A phenylalanine on a helix, set between polar residues and a patch of methionine and valine, marks the site on this target, a carrier domain-containing protein from Eubacterium sp. The binder is an antibody Fv whose heavy chain (HC) and light chain (LC) are each numbered sequentially, not by an antibody scheme. Every structure and outcome here is computed, and none comes from an assay.

Target: MDKIYDILRRIKDMEYSEETKLFSSGIMDSFDMVMLVNLLMDEYKIKVSPAHINLENFDTPKKINDYLSRRSPLPLNQV

Starting binder: VH: QVQLQESGGGLVNLGGSMTLSCVASGFDFSEYYMSWVRQTPEKTLELVAAIGRSSSATYYPDTLKGRVTISRDNAKKTLYLQMSSLNFEDTALYYCARIGSFKENTDYWGQGTTVTVSS VL: DIELTQSPPSLPVSLGDQVSISCRSSQSLDSSFGFVLLHWYLQKPGQSPKLVIYKVSERSSGVPDRFSGSGSGTDFTLKISRVAAEDLGLYFCSQMGLLPFTFGSGTKLEIK

In silico complex, binder last:
């Protein structure tokens, strides 16, 4: 999603692909994760608990998008 | 030789506005997340705002949204906090703080600048 | 927001005592990344807060080994094995795992 890439560029301005390893690669650190979660919660109007903050849900833009689709009941996530 | 020097505090009328500044030296300012944290007269610590390495990534508590703006000028190594619609609960000592990462034990706080809201 | 509850609010001591300060969070601070962003600060009178322990148990640079931290989930402890005069002041726990960062209410370590 273009929104996810826009949020990621606000944190660290670089080129991203849907398979870019954000955290396991070391590109982003723990504070980038904290800010990412904050910006995603604000944009998508969801809550994210610490237990959901893991590599399975957040290590790539594709994983972030899949996680957001499971968390949001809004039709926008179905496009 | 990390230094964070806050300024811009003082006495301000209820409903007024002010801007705090924090000049940084001794480290690569543009590489760090920065924040403003305030300490009330009761000694309670509260995050006022946080900002990422660029001005594009910011956080404000819900209770302060709409009347507080954090910004930074990386060329001047300066962090700013603009506050408006000040009320008595904004009376506090305001700290500029460098936020350390889990890789680095680099958390630093300035000496603070006092804001006193009066009627 | 994650609330942090410290106890006790005041801790009168004699120099050389061993003391413990408790910090409890309103929700688990555990994460799958294997680290917990729970920190301890000391604020001496007239000074800004200084980091003592970060990530639950890691001592900040220059902090003597009489300071130790422990805990997981919702329960965290700071221990000082032999309190020295320079250890007196106001202690805060803090979490930085979710925005907003939040702070405990403080524990005043003072001579009885």
């Amino acid at each position: 999603m273009d929104k996810i890439y826009d949020i990621l560029r606000r944190i660290k301005d670089m080129e991203y692909s849907e398979e870019t390893k954000l955290f396991s690669s070391g590109i982003m650190d723990s504070f980038d994760m904290v800010m990412l979660v904050n910006l995603l919660m604000d944009e998508y109007k969801i809550k994210v608990s610490p237990a959901h903050i893991n590599l399975e849900n957040f290590d790539t833009p594709k994983k972030i998008n899949d996680y957001l689709s499971r968390r949001s009941p809004l039709p926008l996530n179905q496009v | 030789q990390v230094q964070l020097q806050e300024s811009g505090g003082g006495l301000v009328n209820l409903g007024g506005s002010m801007t705090l500044s924090c000049v940084a030296s001794g480290f690569d300012f543009s590489e760090y997340y920065m924040s403003w944290v305030r300490q009330t007269p009761e000694k309670t610590l509260e995050l006022v705002a946080a900002i990422g390495r660029s001005s594009s990534a910011t956080y404000y508590p819900d209770t302060l949204k709409g009347r507080v703006t954090i910004s930074r000028d990386n060329a001047k190594k300066t962090l700013y906090l603009q506050m408006s619609s000040l009320n008595f609960e904004d009376t506090a000592l305001y700290y500029c703080a460098r936020i350390g990462s889990f890789k680095e034990n680099t958390d630093y706080w300035g000496q603070g600048t006092t804001v006193t809201v009066s009627s | 927001d994650i609330e942090l509850t410290q106890s006790p609010p005041s801790l009168p001591v004699s120099l050389g005592d061993q003391v413990s300060i408790s910090c409890r969070s309103s929700q688990s601070l555990d994460s799958s990344f294997g680290f917990v962003l729970l920190h301890w600060y000391l604020q001496k009178p007239g000074q800004s807060p200084k980091l003592v322990i970060y990530k639950v148990s890691e001592r900040s640079s220059g902090v003597p080994d009489r300071f130790s931290g422990s805990g997981s989930g919702t329960d965290f402890t700071l221990k000082i094995s032999r309190v020295a005069a320079e250890d007196l002041g106001l202690y805060f726990c803090s979490q930085m795992g979710l925005l907003p960062f939040t702070f405990g209410s403080g524990t005043k370590l003072e001579i009885k």

At the start, HC Tyr33, HC Ile99 and LC Phe101 surround that phenylalanine, target Phe31, while HC Arg53 forms salt bridges with target Asp29 and Asp32. Each design is compared with the parent sequence, the best so far. Binder residues carry a chain label, and residues without one belong to the target.

## Design 1

What does HC G100N/F102L do in CDR-H3?

Result: Predicted affinity is about the same, and the parent sequence stays. HC Leu102 loses the ring's packing on Asp29 and Ser30, and HC Asn100 finds no steady partner. New hydrogen bonds from HC Ser101 to Asp29 and HC Glu104 to Ser30 may compensate.

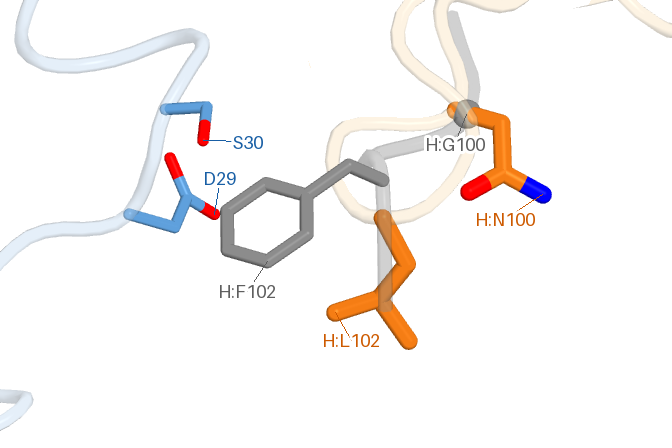
HC G100N/F102L near target Asp29 and Ser30, with old side chains gray, new ones orange and target residues blue. Each close-up shows one of several predicted models, with close polar atoms joined by dashes; some don't hold up in repeat predictions, and the text doesn't count them.

## Design 2

How does HC I99L/LC D30P fare, reshaping a CDR-H3 side chain and putting proline into CDR-L1?

Result: The modelled interface improves, and this becomes the parent sequence. HC Leu99 packs on Phe31 as isoleucine did. LC Asp30 only grazed Pro50 and Ala51, whereas proline rests against Pro50 and Ile53. A nonpolar ring plausibly suits that surface better than a charge, though neither change is tested alone.

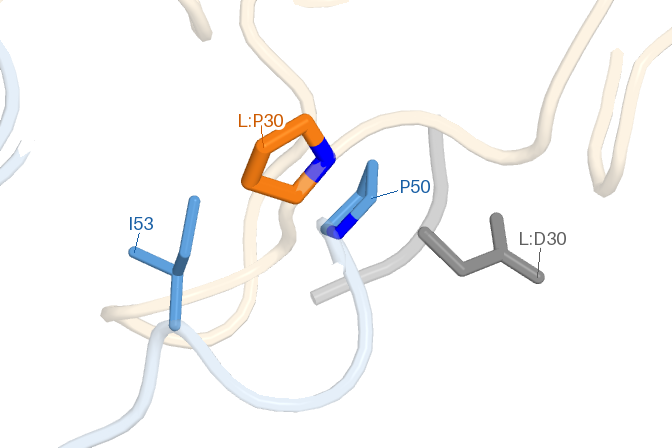
LC D30P beside target Pro50 and Ile53, with the old binder laid onto the new pose.

## Design 3

What follows from LC L37I/L99M, hydrophobic swaps in CDR-L1 and CDR-L3?

Result: The design ranks level with the parent sequence and is set aside. LC Met99 keeps leucine's packing on Val34 and Asn38 but loses Met35. LC position 37 only brushes Ser30 with either side chain.

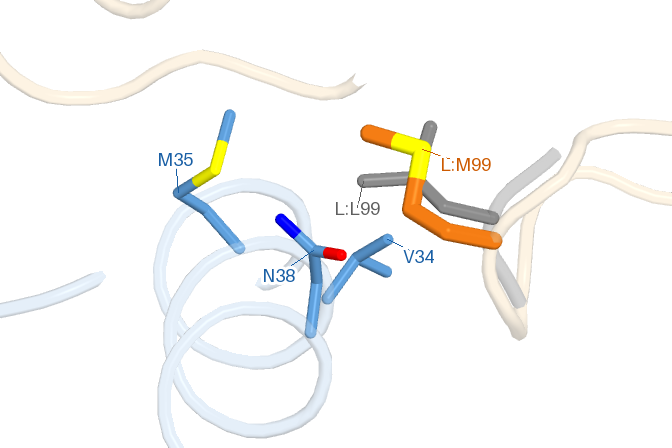
LC L99M with target Val34, Met35 and Asn38.

## Design 4

What happens when LC L38F/F101L adds a ring to CDR-L1 and removes one from CDR-L3?

Result: Predicted affinity holds steady, so the parent sequence remains. LC Leu101 gives up the packing on Phe31 and Val34, and LC position 38 has no steady contact before or after. The contacts do not explain why the loss costs so little.

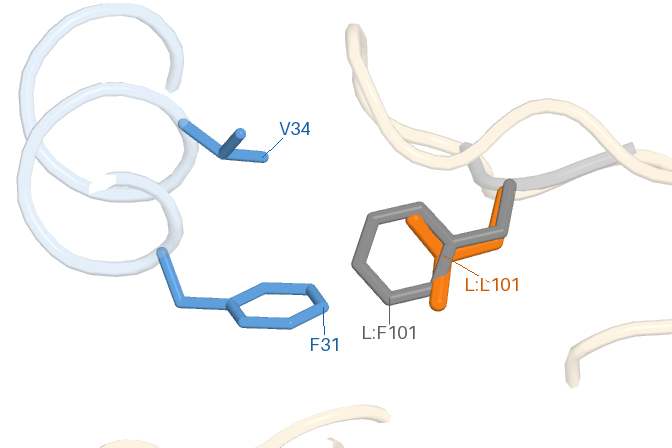
LC F101L with target Phe31 and Val34.

## Design 5

How does HC S54R/LC F33V, in CDR-H2 and CDR-L1, compare?

Result: The modelled interface is no better or worse, and neither change is kept. HC Arg54 hydrogen-bonds to the Arg9 backbone, where serine merely skimmed Arg10. The smaller LC Val33 holds Phe23 and Ser30 but loses Asp29 and Met33, so gain and loss may cancel.

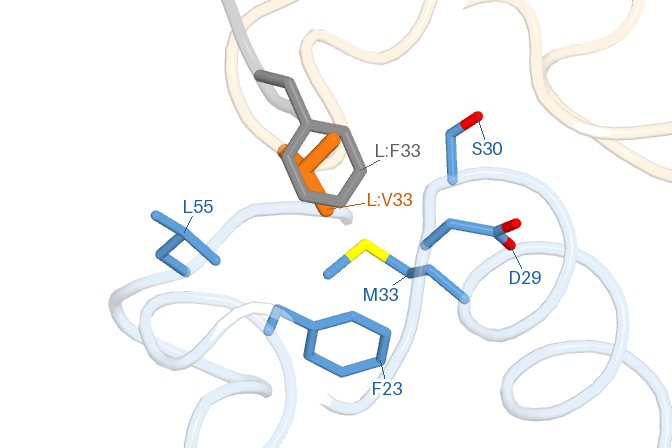
LC F33V among target Phe23, Asp29, Ser30, Met33 and Leu55.

## Design 6

What comes of HC Y33N/LC F101L, replacing aromatics in CDR-H1 and CDR-L3?

Result: Predicted affinity is lower, and both changes are dropped. HC Asn33 keeps tyrosine's hydrogen bond to Asp32 and its contact with Phe31, but no longer packs on Asp32 or Met35. LC Leu101 loses Val34 and scarcely reaches Phe31. Since design 4 tolerated that leucine, the likelier cause is losing the tyrosine ring, or both rings together.

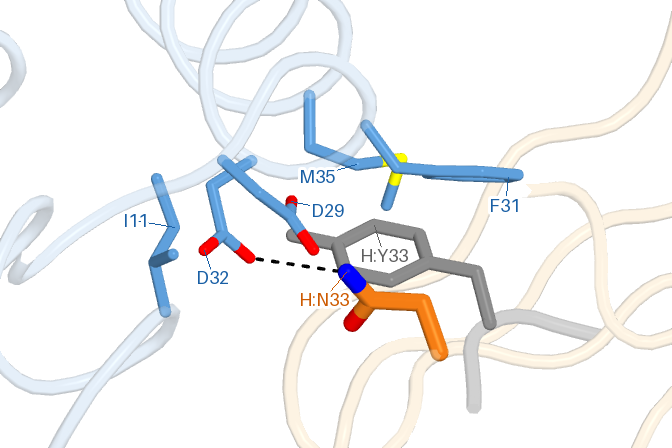
HC Y33N with target Phe31, Asp32 and Met35.

## Design 7

Where does HC N105A/LC L99F lead, with a smaller residue in CDR-H3 and a larger one in CDR-L3?

Result: This design ranks higher and becomes the parent sequence. LC Phe99 covers Val34, Met35 and Asn38, just as leucine did. HC Ala105 lightly touches Phe31, where asparagine had no steady contact. HC Glu104 now packs on and hydrogen-bonds to Ser30, while HC Phe102 leaves Ser30 and Phe31. This shift in CDR-H3 may underlie the gain.

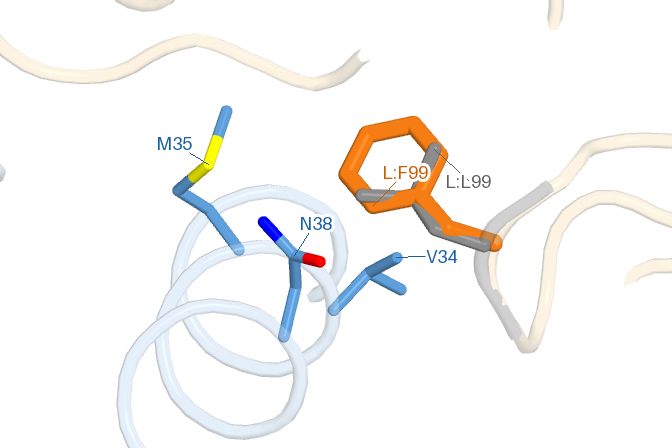
LC L99F against target Val34, Met35 and Asn38.

## Design 8

What do the polar side chains of HC S54E/L99Q do in CDR-H2 and CDR-H3?

Result: Predicted affinity is essentially unchanged, and the parent sequence stands. HC Glu54 packs on Arg10 more than serine did, but forms no salt bridge, and HC Ser56 loses packing and a hydrogen bond there. HC Gln99 still lies against Phe31, so this position need not be strictly hydrophobic.

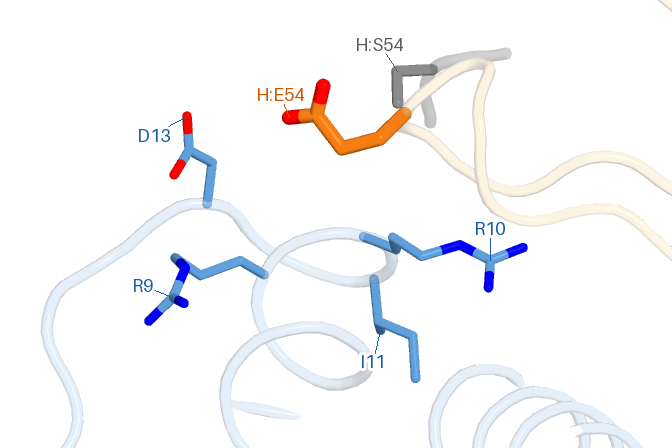
HC S54E near target Arg9, Arg10, Ile11 and Asp13.

## Design 9

How does HC K103L/LC S32A fare, making CDR-H3 and CDR-L1 less polar?

Result: The ranking stays about the same, and the changes are not kept. LC Ala32 trades serine's hydrogen bond to the Ile53 backbone for packing on that residue, apparently an even exchange. HC position 103 has no steady contact in either form.

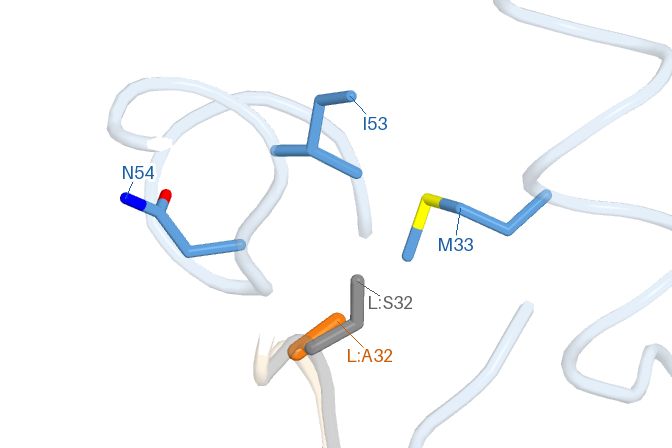
LC S32A near target Met33, Ile53 and Asn54.

## Design 10

What is the effect of HC L99V/S101N/A105Y, all in CDR-H3?

Result: The modelled interface comes out even, leaving the parent sequence in place. HC Val99 retains Phe31, and HC Tyr105 packs on it where alanine was marginal. HC Asn101 reaches further than serine, hydrogen-bonding to Asp29 and, through its backbone, to Ser30. However, HC Glu104 loses its hold on Ser30, perhaps offsetting these gains.

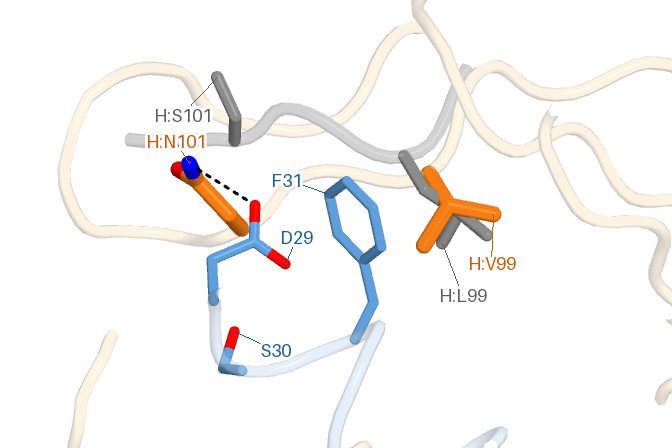
HC L99V/S101N with target Asp29, Ser30 and Phe31.

## Design 11

What about HC G52N with LC F33L/G97I, spanning CDR-H2, CDR-L1 and CDR-L3?

Result: Predicted affinity is higher, and all these changes enter the parent sequence. HC Asn52 hydrogen-bonds to the Arg10 backbone, whereas glycine only grazed Met35. LC Leu33 keeps Phe23, Asp29, Ser30 and Leu55 but releases Met33. LC Ile97, like the glycine before it, makes only light contact.

Elsewhere, LC Ile2, LC Gln27 and LC Leu98 settle onto Pro50, while LC Pro30 leaves Ile53. The new hydrogen bond and broader cover of Pro50 could both help, but no single change can take the credit.

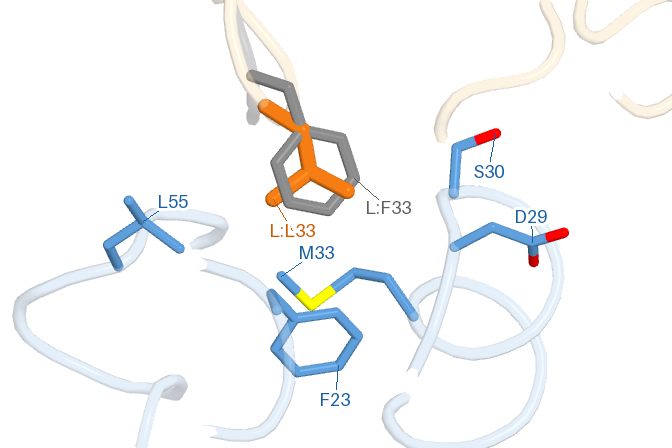
LC F33L among target Phe23, Asp29, Ser30, Met33 and Leu55.

## Design 12

How does LC S32A/L98V, trimming CDR-L1 and CDR-L3, compare?

Result: It ranks alongside the parent sequence, which stays. LC Ala32 packs on Ile53, where serine now has no steady contact. The shorter LC Val98 loosens leucine's packing on Pro50 and Ile53, possibly cancelling that gain.

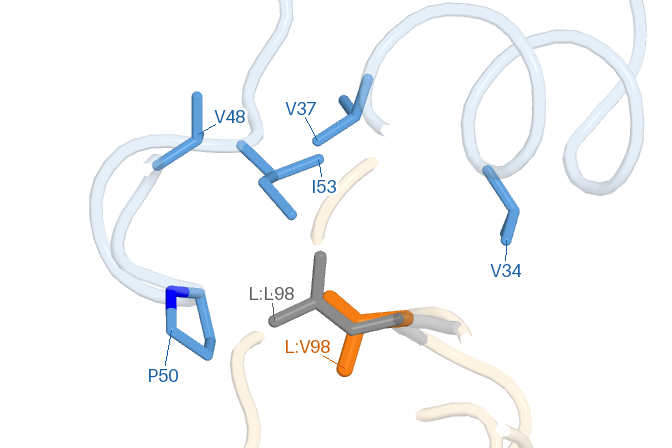
LC L98V near target Val34, Pro50 and Ile53.

## Design 13

What happens with LC L37P/M96S/L98V, in the same loops?

Result: Predicted affinity is similar, and nothing carries forward. LC Pro37 loses a faint contact with Ser30, and LC Ser96 skims Val34 as methionine did. LC Val98 leaves Pro50 and only brushes Ile53, but LC Pro30 picks up Ala51 and LC Ser32 packs on Ile53, which may fill in.

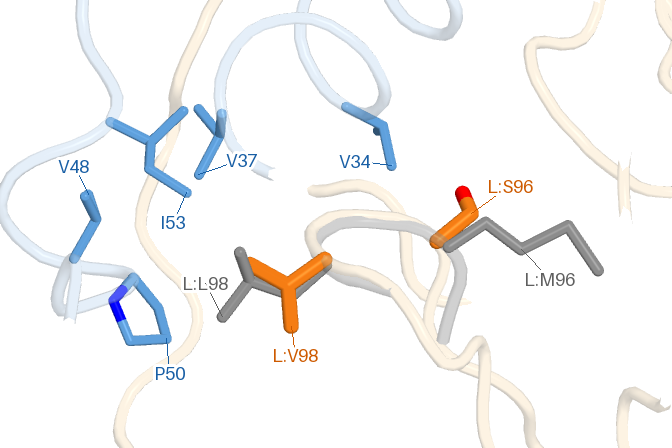
LC M96S/L98V near target Val34, Pro50 and Ile53.

## Design 14

What does HC F102E/LC S32A do, with a new charge in CDR-H3?

Result: The modelled interface neither improves nor deteriorates, so the parent sequence is retained. HC Phe102 has no steady contact by now, and glutamate makes none either. LC Ala32 again packs on Ile53 without evident benefit.

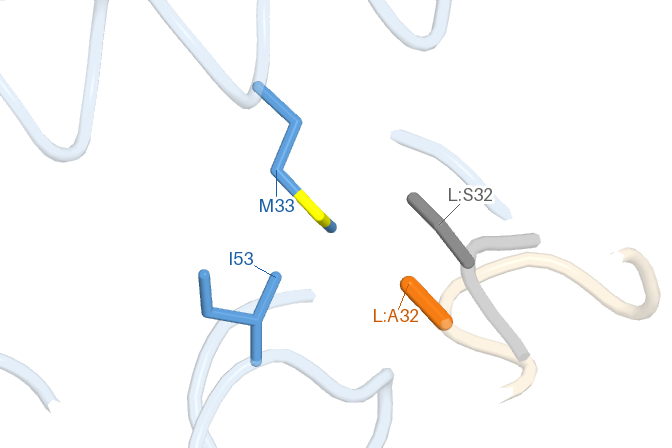
LC S32A with target Met33 and Ile53.

## Design 15

How does HC Y59R/G100N/A105V, in CDR-H2 and CDR-H3, turn out?

Result: The modelled interface deteriorates, and the changes are discarded. HC Tyr59 simply packed on Asn38. Arginine hydrogen-bonds to it, packs on Met35 and Leu39, and forms a salt bridge with Asp42. Yet HC Asn52 loses its bond to Arg10, HC Ala57 leaves Met35, and LC Leu98 leaves Ile53.

HC positions 100 and 105 remain at the fringe of Phe31. Arginine may disturb the fit of its neighbours, although it is never tried alone.

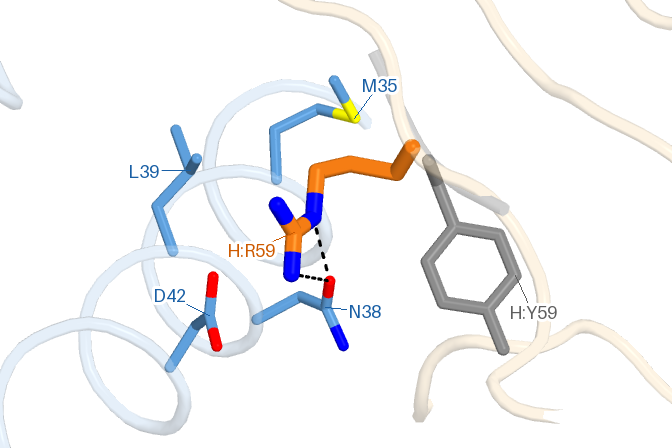
HC Y59R with target Met35, Asn38, Leu39 and Asp42.

## Design 16

What follows from LC S28N/F99L, which alters CDR-L1 and restores a CDR-L3 leucine?

Result: Predicted affinity stays level, and the parent sequence is kept. LC Asn28 grazes Pro50 as serine did, and LC Leu99 covers Val34, Met35 and Asn38 like phenylalanine. This suggests that the gain in design 7 owes more to HC N105A, though the surrounding sequence now differs.

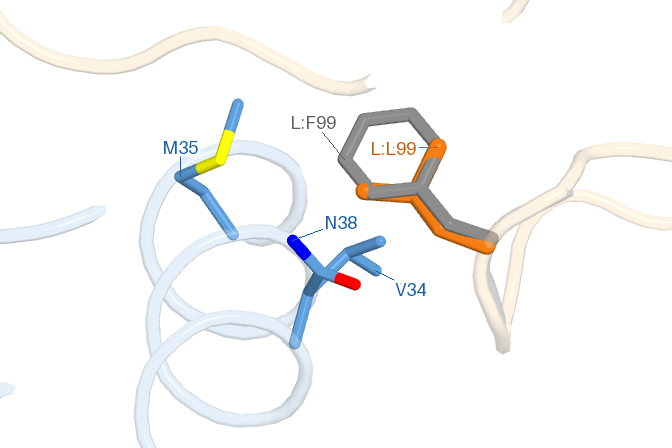
LC F99L against target Val34, Met35 and Asn38.

## Design 17

How does HC D28T with LC M96S/L98V fare, in CDR-H1 and CDR-L3?

Result: The design ranks about the same and is not adopted. HC position 28 makes no steady contact in either form. LC Ser96 stays marginal at Val34, and LC Val98 again weakens packing on Pro50 and Ile53.

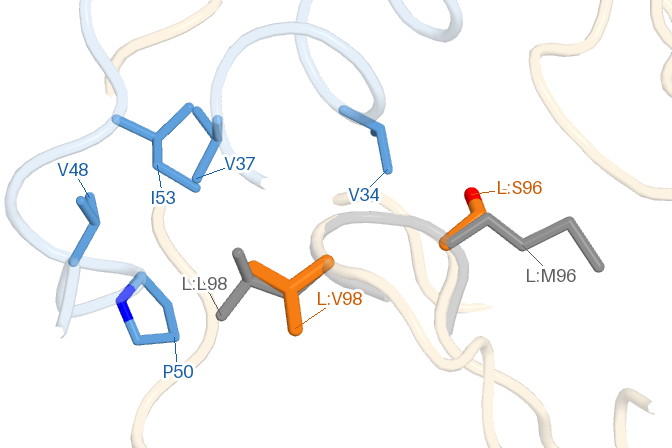
LC M96S/L98V beside target Val34, Pro50 and Ile53.

## Design 18

What does LC M96S/L98V do on its own?

Result: Predicted affinity shows no clear difference, and the parent sequence stays. The contacts at both positions match design 17, so HC D28T appears neutral. LC Leu33 regains Met33, which may balance the looser packing of LC Val98.

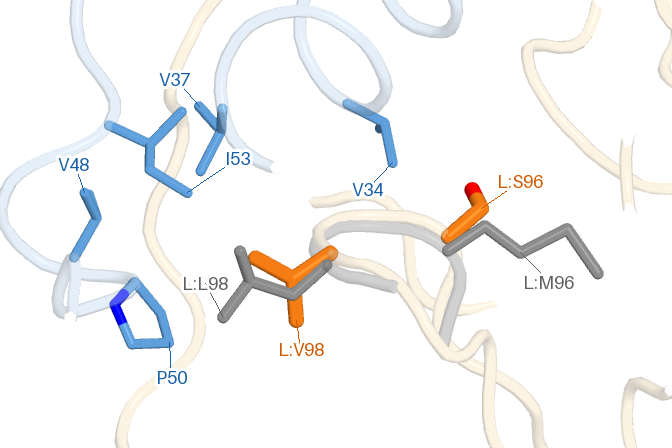
LC M96S/L98V with target Val34, Val37, Val48, Pro50 and Ile53.

## What the predictions favor

Design 11 is the best overall, ranking far higher than the start, with a confidently predicted interface. It carries HC G52N/I99L/N105A and LC D30P/F33L/G97I/L99F.

Final binder: VH: QVQLQESGGGLVNLGGSMTLSCVASGFDFSEYYMSWVRQTPEKTLELVAAINRSSSATYYPDTLKGRVTISRDNAKKTLYLQMSSLNFEDTALYYCARLGSFKEATDYWGQGTTVTVSS VL: DIELTQSPPSLPVSLGDQVSISCRSSQSLPSSLGFVLLHWYLQKPGQSPKLVIYKVSERSSGVPDRFSGSGSGTDFTLKISRVAAEDLGLYFCSQMILFPFTFGSGTKLEIK

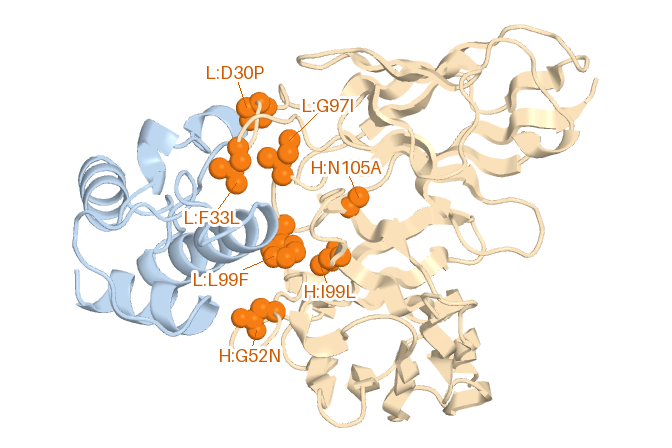
The whole final complex, with the target pale blue, the binder pale orange and side chains that differ from the start as orange spheres.

The predictions favor enclosing Phe31, with a tyrosine at HC position 33 that also hydrogen-bonds to Asp32, supported by HC Leu99 and LC Phe101. Leucine or phenylalanine at LC position 99 suits Val34, Met35 and Asn38. LC Leu33 covers Phe23 and Leu55, and nonpolar side chains such as LC Pro30 and LC Leu98 suit the Pro50 and Ile53 patch.

Around this core, the best model uses HC Arg53, which is never varied, against Asp29 and Asp32. It also has hydrogen bonds from HC Glu104 to Ser30, and from HC Asn52 and HC Ser56 to Arg10.

The predictions argue against removing the rings at HC position 33 and LC position 101 together, and against HC Y59R/G100N/A105V despite its salt bridge. New contacts seem to bring little when they displace existing ones.